User: A glutamate lies among hydrophobic side chains on a strand of my target, an acetyltransferase domain protein from Eubacteriales. How does this 69-residue minibinder meet it?

Target: MSNIIIREYKTQDWPRIEEIHDCARKIELQFAGLEDAFIPFAQAAIDEGLFDYTVVVGQLNDSVVGFVAYSEDEIAWIYVDPSVMRQGIGKSLVKHAIENTTCRPLMLEVLVGNEPALRLYEAMGFETLEILSGSMPGNESFKVSVHSMQLKTA

Starting binder: MTAREAAEEFVRRVRANARPGRIRAAYVREEDGEPVVVVEKDSSLGIILAIEARLDDEEVARRVVAILR

A model of the two together, with the target as the first chain:
């Protein structure tokens, strides 16, 4: 059984979650063929208002290895260090968000092509409500598709 | 009321009822001679998502509003 500890984000965690995001986001974008859309964590966190959400980190053996950002009705960010994948960290972070939110449906979005994430969310009880079209700000010729997923009950 | 007028009334209702910051734009466009309501929102994935609905299907229109809540 993995010793995964979930705790509140602390300012000292910034360099580590930056590293995790930049590695994991690049992989996420590769699944969708959007490699050129990468924005570094420092800019993305400002642009997307990361700290408007509740931010918690996952620790494995005293090392921060992932984080989730959520609100009462949304899981907005989730990233896990690619080097420690398949150890249940993503599941623990999603489970934490489910257990600590009261609004239903709880919503999240997944890029079409990100099959590992899609399978994780389906296993946690999320279902695709609709596949939405989208575009990249500043490069509207880049068309993307997104699963809009919901969890109606815990 | 014409289909176009109904779509424009729906857009007004979406704009009036959306929480601040939930939508970027709402408008009507035509597709194959039919009005289509378009609602654009920002995504935490760093993209702009478009939600489209034809008001000849009230169930779809209600789902668009539910997604934006």
């Amino acid at each position: 059984m993995s010793n995964i500890i979930i705790r509140e984000y602390k300012t000292q965690d910034w360099p580590r979650i930056e590293e995790i995001h930049d590695c994991a986001r690049k992989i996420e974008l590769q699944f969708a063929g959007l490699e050129d859309a990468f924005i570094p964590f420092a800019q993305a966190a400002i642009d997307e208002g990361l700290f408007d959400y509740t931010v918690v980190v996952g620790q494995l053996n005293d090392s921060v290895v992932g984080f989730v950002a959520y609100s009462e009705d949304e899981i907005a960010w989730i990233y896990v260090d690619p080097s420690v994948m398949r150890q249940g960290i993503g599941k623990s972070l999603v489970k934490h968000a489910i257990e600590n939110t009261t609004c239903r449906p709880l919503m999240l979005e997944v890029l079409v092509g990100n099959e590992p994430a899609l399978r994780l969310y389906e296993a946690m009880g999320f279902e695709t409500l609709e596949i939405l079209s989208g575009s990249m700000p500043g490069n509207e010729s880049f068309k993307v598709s997104v699963h809009s997923m919901q969890l109606k009950t815990a | 009321m014409t289909a176009r007028e109904a779509a424009e009334e729906f857009v007004r209702r979406v704009r009036a009822n959306a929480r601040p910051g939930r939508i970027r734009a709402a408008y009507v466009r035509e597709e194959d001679g039919e009005p289509v309501v378009v609602v654009e929102k920002d995504s935490s994935l760093g993209i702009i998502l478009a939600i489209e609905a034809r008001l000849d299907d009230e169930e779809v229109a209600r789902r668009v509003v539910a997604i934006l809540r």

Expert: Every structure and binding outcome here is predicted, and none is measured. That glutamate, E109, forms a salt bridge with binder K41. Binder L45 nestles beside it, while the backbone of binder I48 and A50 pairs with target S135 and S133. This design is our template until a mutant betters it.

User: Binder L45 rests against target E109, V110, L111 and V146, and its backbone hydrogen-bonds to R25. Is L45->E an improvement or a regression?

Expert: A predicted regression. The mutant has no reliable placement on the target, probably because a carboxylate suits neither the hydrophobic neighbors nor the charge of E109.

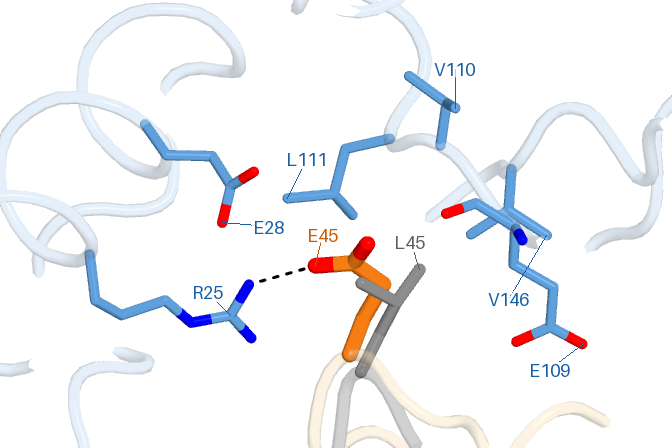
L45->E, with the old side chain gray, the new one orange, and target residues including R25, E109 and L111 blue. Here and below, any dashes link polar atoms that lie close in one sampled model; a bond that most other predictions lack is treated as absent in the text.

User: Binder loop residue R22 grazes target D73. Would you expect R22->H to loosen the hold?

Expert: No, the predicted hold is about the same. Histidine makes no lasting contact, which suggests that the light touch contributes little.

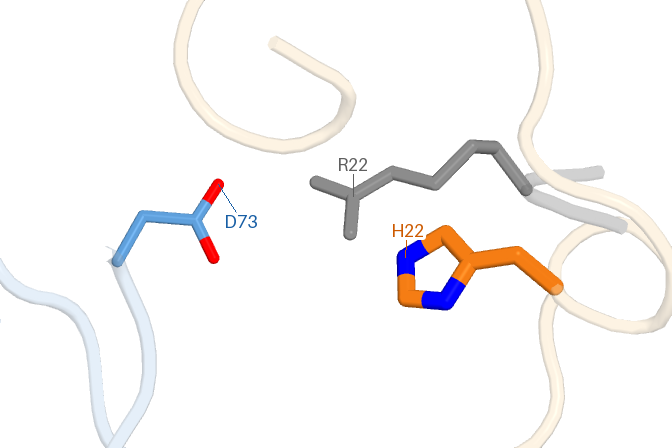
R22->H beside target D73.

User: Can K41->Y, replacing the binder's salt bridge to target E109, out-bind the template?

Expert: No, it ties in the predictions, so K41 stays. Tyrosine hydrogen-bonds to E109 while binder S43 stops doing so, and binder R19 and I67 gain contacts with target E74 and M107. Gains and losses may cancel.

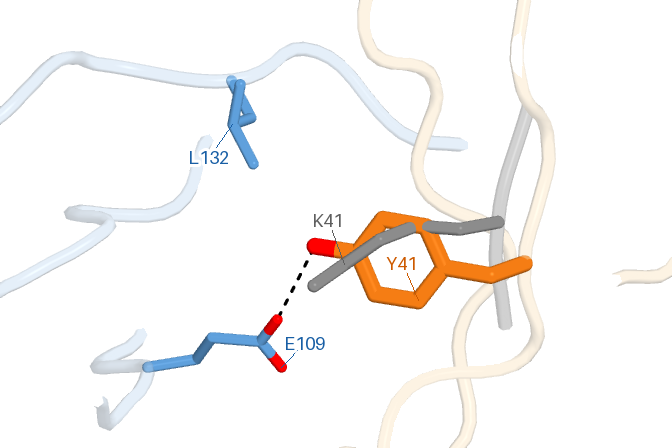
K41->Y with target E109 and L132.

User: Binder R22 skims target D73, L45 sits by L111 and V146, and A50 pairs with S133. What do R22->M, L45->F and A50->L together do to binding?

Expert: They weaken predicted binding, and no convincing complex emerges. Larger side chains may crowd the interface, but the blame cannot be assigned to one change.

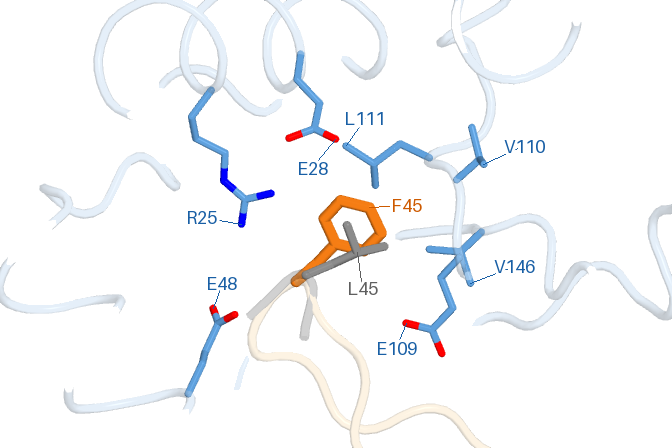
L45->F among target R25, E109, L111 and V146.

User: Binder R19 forms a salt bridge with target D73, which binder R69 brushes. Is R19->P with R69->L, plus L45->V at the hydrophobic patch, a step forward or back?

Expert: A step back, as modelled, with the binder's position left uncertain. Losing the salt bridge, constraining the loop with proline or shortening the leucine could each contribute.

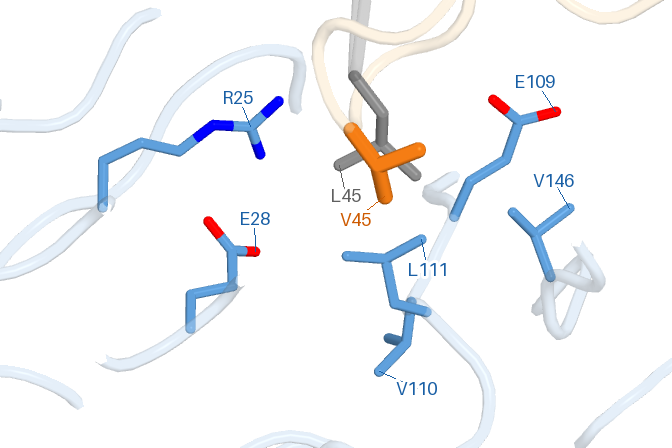
L45->V near target R25, E109, V110 and L111.

User: Would R22->E, L45->V and A50->G loosen the hold? These are again the positions by target D73, L111 and S133.

Expert: Yes, it is predicted to loosen, and the mutant finds no clear seat. Glutamate may repel D73, valine has less reach, and glycine tends to destabilize strands, though their effects are not separated here.

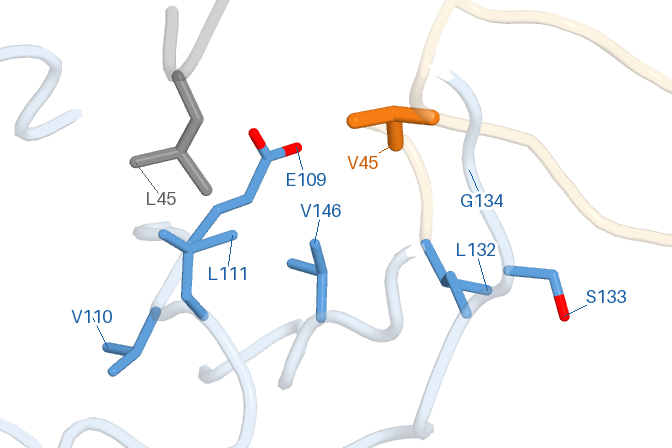
L45->V, laid onto the earlier design's pose, with target E109, L111, S133 and V146.

User: Binder I51 leans on target L132, and binder I67 on L129. Can I51->V and I67->T, with R22->D next to target D73, out-bind the template?

Expert: No, the prediction falls short, with no dependable bound arrangement. Plausibly the mutant thins the hydrophobic contacts while bringing like charges together.

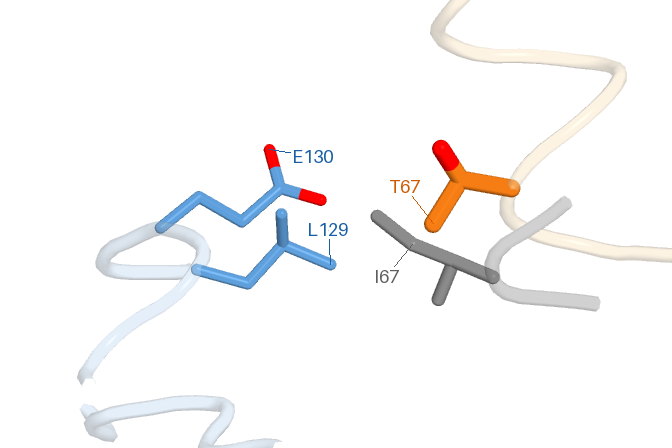
I67->T beside target L129 and E130.

User: I47, on the binder's third strand, touches target M136 and V144. What does I47->F do?

Expert: It strengthens predicted binding and joins the template. Phenylalanine keeps those partners and adds target A37, L111 and S135, although binder L49 loses touch with E109. The ring seems to fill a largely hydrophobic pocket that isoleucine only partly occupies.

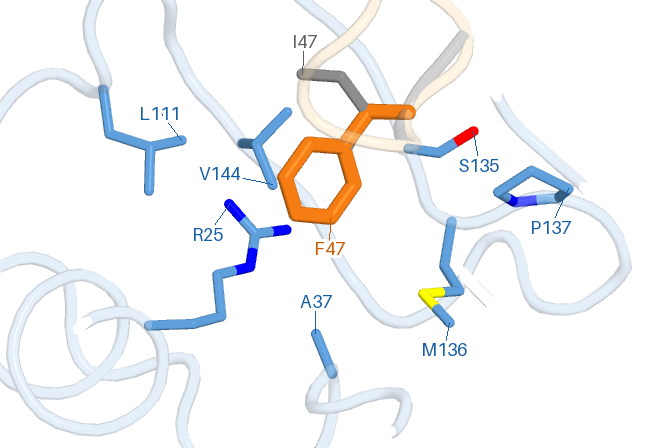
I47->F among target A37, L111, S135, M136 and V144.

User: With binder F47 now between target A37, L111 and M136, is F47->H an improvement or a regression?

Expert: A large computed regression, leaving no trustworthy complex. Histidine is aromatic too, but probably too small and polar for these surroundings.

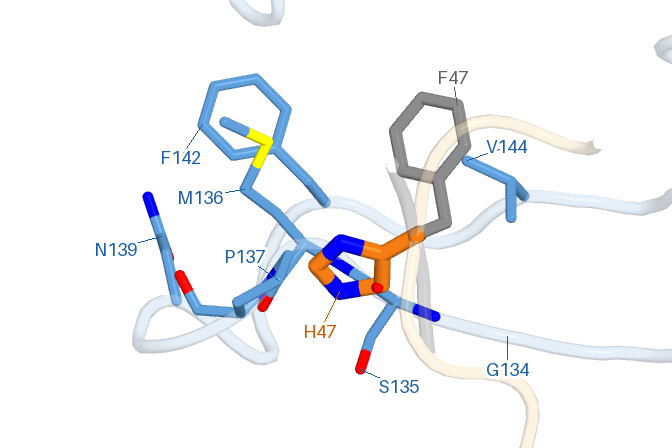
F47->H, laid onto the earlier design's pose, near target S135, M136, P137 and V144.

User: R63, on the binder's second helix, lies against target L129. Would R63->E loosen the grip?

Expert: No, the modelled grip is essentially unchanged, and R63 stays. Glutamate still touches L129 and hydrogen-bonds to target S148, but it sits near the like charge of target E130, and binder I67 loses L129. These effects may offset each other.

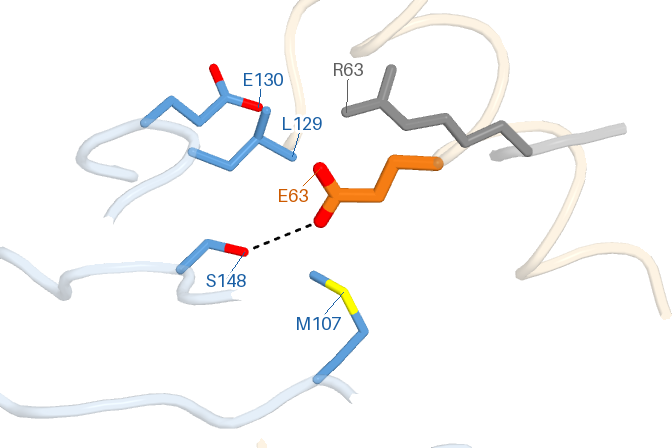
R63->E, with the old binder laid onto the new pose, by target L129, E130 and S148.

User: Binder N17 has no stable partner, F47 fills the pocket by target M136, and I67 meets L129. Can N17->I, F47->Y and I67->V beat the template?

Expert: No, predicted binding falls far short, and the docking is unresolved. A hydroxyl in the hydrophobic pocket is one suspect, but this mutant alone cannot establish that.

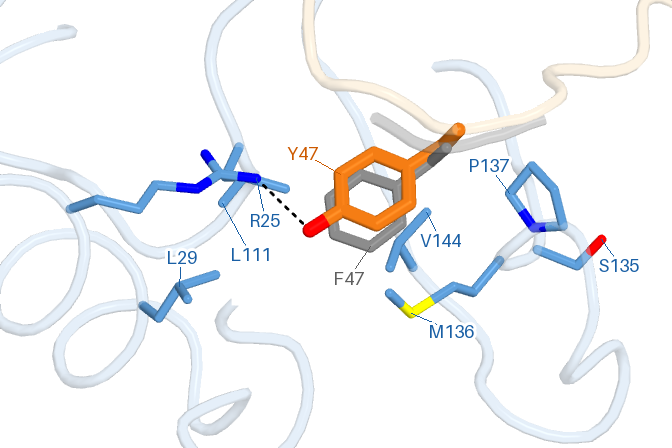
F47->Y with target R25, L29, L111 and M136.

User: What does L45->F do by itself, where the binder's leucine contacts target E109, V110, L111 and V146?

Expert: It sharply weakens predicted binding, with no settled placement. Since glutamate and the valine-containing mutants also lose, this spot appears to need leucine's shape as well as its hydrophobicity.

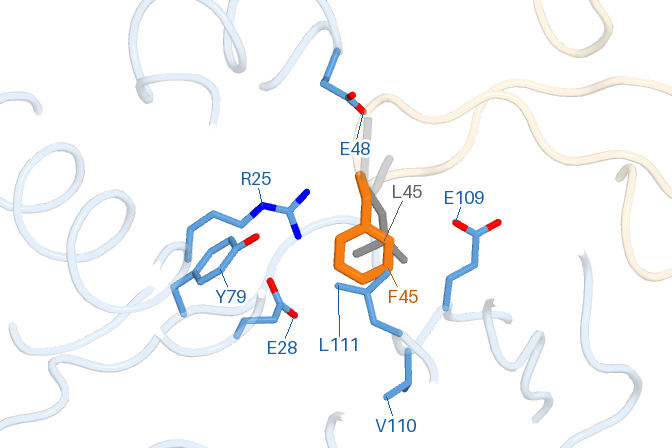
L45->F among target R25, Y79, E109 and L111.

User: Is F47->Y alone better or worse, in the pocket lined by target A37, L111 and M136?

Expert: Far worse in the predictions, and no credible bound structure remains. The only addition is a hydroxyl, which may be buried without a hydrogen-bond partner. This change could suffice to explain the earlier loss with tyrosine here.

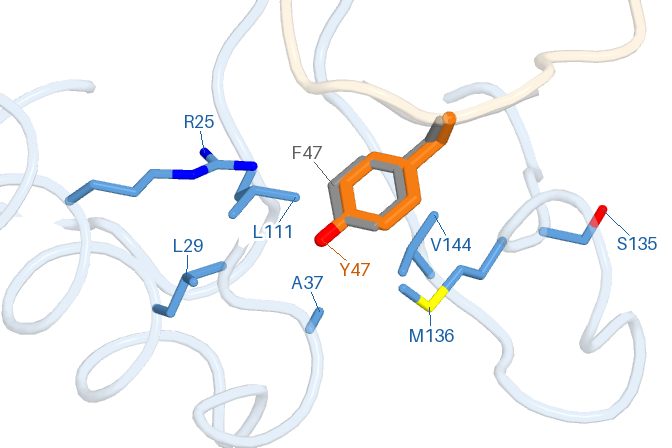
F47->Y near target L29, A37, L111 and V144.

User: Would F47->W, enlarging the binder's ring against those same residues, loosen the hold?

Expert: Yes, the computed hold loosens, though less than with histidine or tyrosine. Tryptophan stays in the pocket and reaches target L34, but gives up S135, and binder L45 loses target L111. The extra bulk seems to disturb neighboring packing.

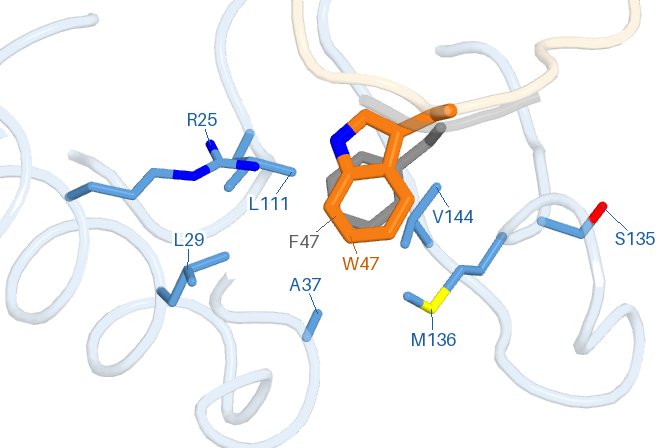
F47->W among target A37, L111, S135 and M136.

User: L68, on the binder's second helix, makes no regular contact with the target. Can L68->F out-bind the template?

Expert: Yes, by a wide predicted margin, and it becomes the template. F68 has no regular target contact either. Elsewhere, binder R19 gains a salt bridge to target E74, I51 reaches E130 and I67 reaches S148, while L45 loses V110. The contacts do not directly explain so large a gain; the ring may adjust the binder's own packing.

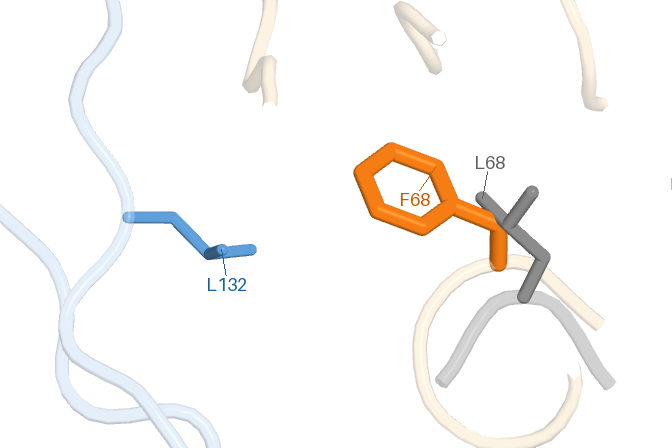
L68->F with target L132.

User: On this template, what does K41->Y do in place of the salt bridge to target E109?

Expert: It weakens modelled binding. Tyrosine hydrogen-bonds to E109 and lies against it and target L132, but binder R19 and R22 lose their salt bridges to target E74, and binder I51 loses E130. Given the earlier tie, its cost seems to depend on the surrounding interface.

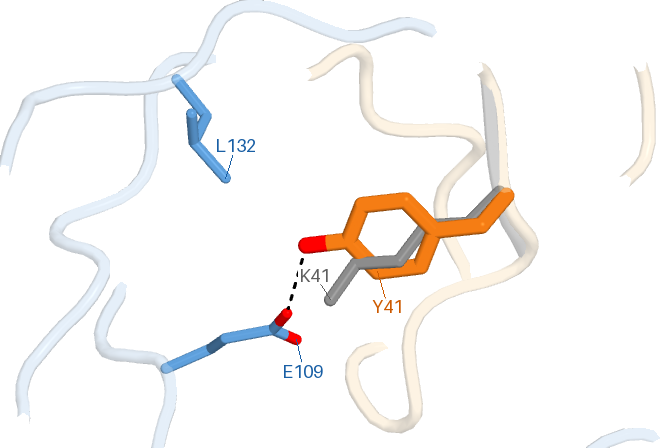
K41->Y beside target E109 and L132.

User: V11 and N17, on the binder's first helix, lack steady partners, while K41 pairs with target E109. Is combining V11->R, N17->I and K41->Y an improvement or a regression?

Expert: A predicted improvement, and all three enter the template. I17 settles against target L129 and E130, Y41 hydrogen-bonds to E109 and touches L132, and R11 has no steady contact. Binder R13 gains a salt bridge to E130, though R19 loses its bridge to E74. Binder S44 takes over from S43 in hydrogen-bonding to E109, giving up its bond to target A76.

Because K41->Y alone loses, the other changes presumably make the difference. I17 offers the visible explanation, but no mutant isolates it.

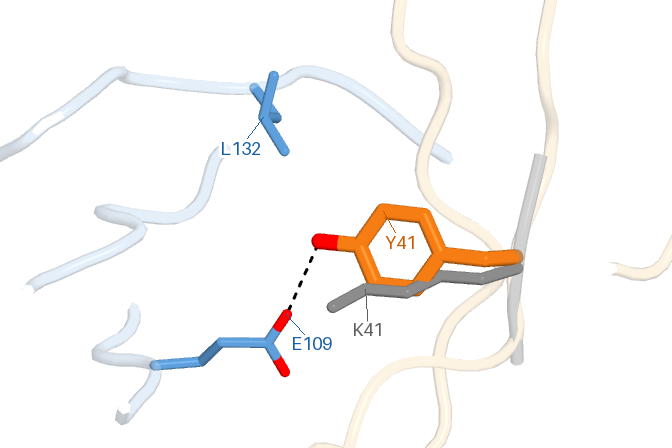
K41->Y in the combined mutant, with target E109 and L132.

User: Binder A3, early in the first helix, has no consistent target contact. Would A3->P loosen the hold?

Expert: No, the expected hold is much the same, and A3 stays. Proline also makes no steady contact, and is probably tolerated because it falls in the helix's first turn.

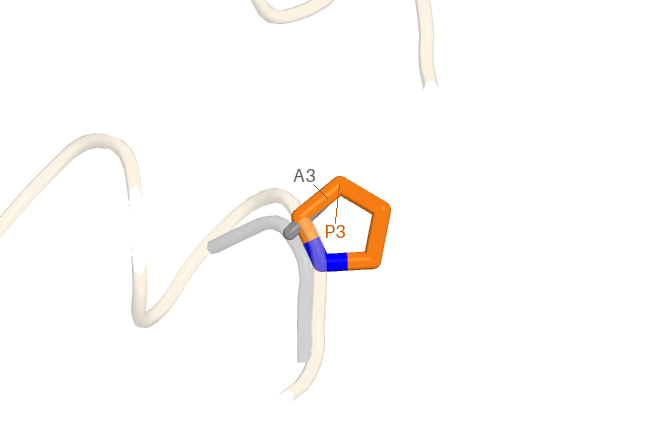
A3->P, with no target residue close enough to draw.

User: Binder G46 lightly touches target E48 and P137, F47 fills its pocket, and I48 pairs with S135 while resting on P137. Can G46->K, F47->I and I48->T out-bind the template?

Expert: No, the mutant is predicted to fall short. K46 lies against target I39 and E48. Binder I47 keeps M136 and V144 and adds G134, but loses A37, L111 and S135. Binder T48 retains the backbone bond without the P137 contact. Reduced hydrophobic packing is the likely cost, consistent with the earlier advantage of phenylalanine over isoleucine.

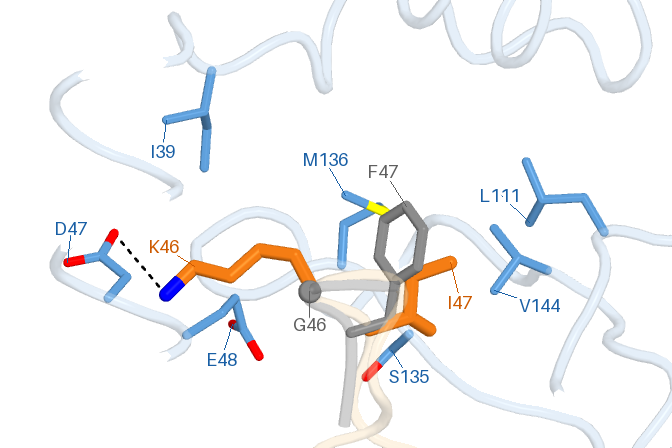
F47->I and G46->K with target I39, E48, L111, M136 and V144.

User: Which design comes out best overall?

Expert: The one carrying V11->R, N17->I, K41->Y, I47->F and L68->F. It is predicted to bind far better than the start, with a confidently modelled interface.

Its sequence is: MTAREAAEEFRRRVRAIARPGRIRAAYVREEDGEPVVVVEYDSSLGFILAIEARLDDEEVARRVVAIFR

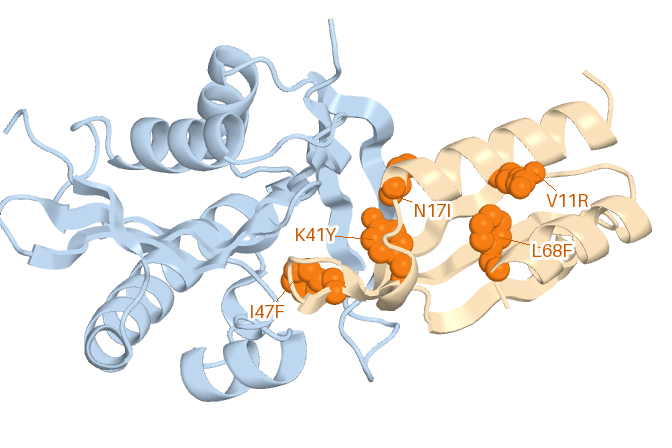
The whole final complex, with the target pale blue, the binder pale orange, and side chains that differ from the start as orange spheres.

User: So what does this target want from a binder?

Expert: The predictions favor a binder strand whose backbone, at I48 and A50, pairs with target S135 and S133, supported by closely fitted hydrophobic side chains. They prefer leucine at binder position 45, against target L111 and V146, and phenylalanine at 47, among A37, L111, M136 and V144. Binder L49 and I51 cover target L132.

Around that core, the favored design offers target E109 hydrogen bonds from Y41 and S44, places I17 on target L129, and sets R13, R19 and R22 against the target's acidic E130, D73 and E74, though the individual value of these contacts is less certain. Phenylalanine at binder position 68 is strongly favored, apparently acting indirectly.

The predictions argue against an acid or a bulky ring at 45, and against a smaller, more polar or oversized side chain at 47. At both positions, fit appears to matter along with hydrophobicity.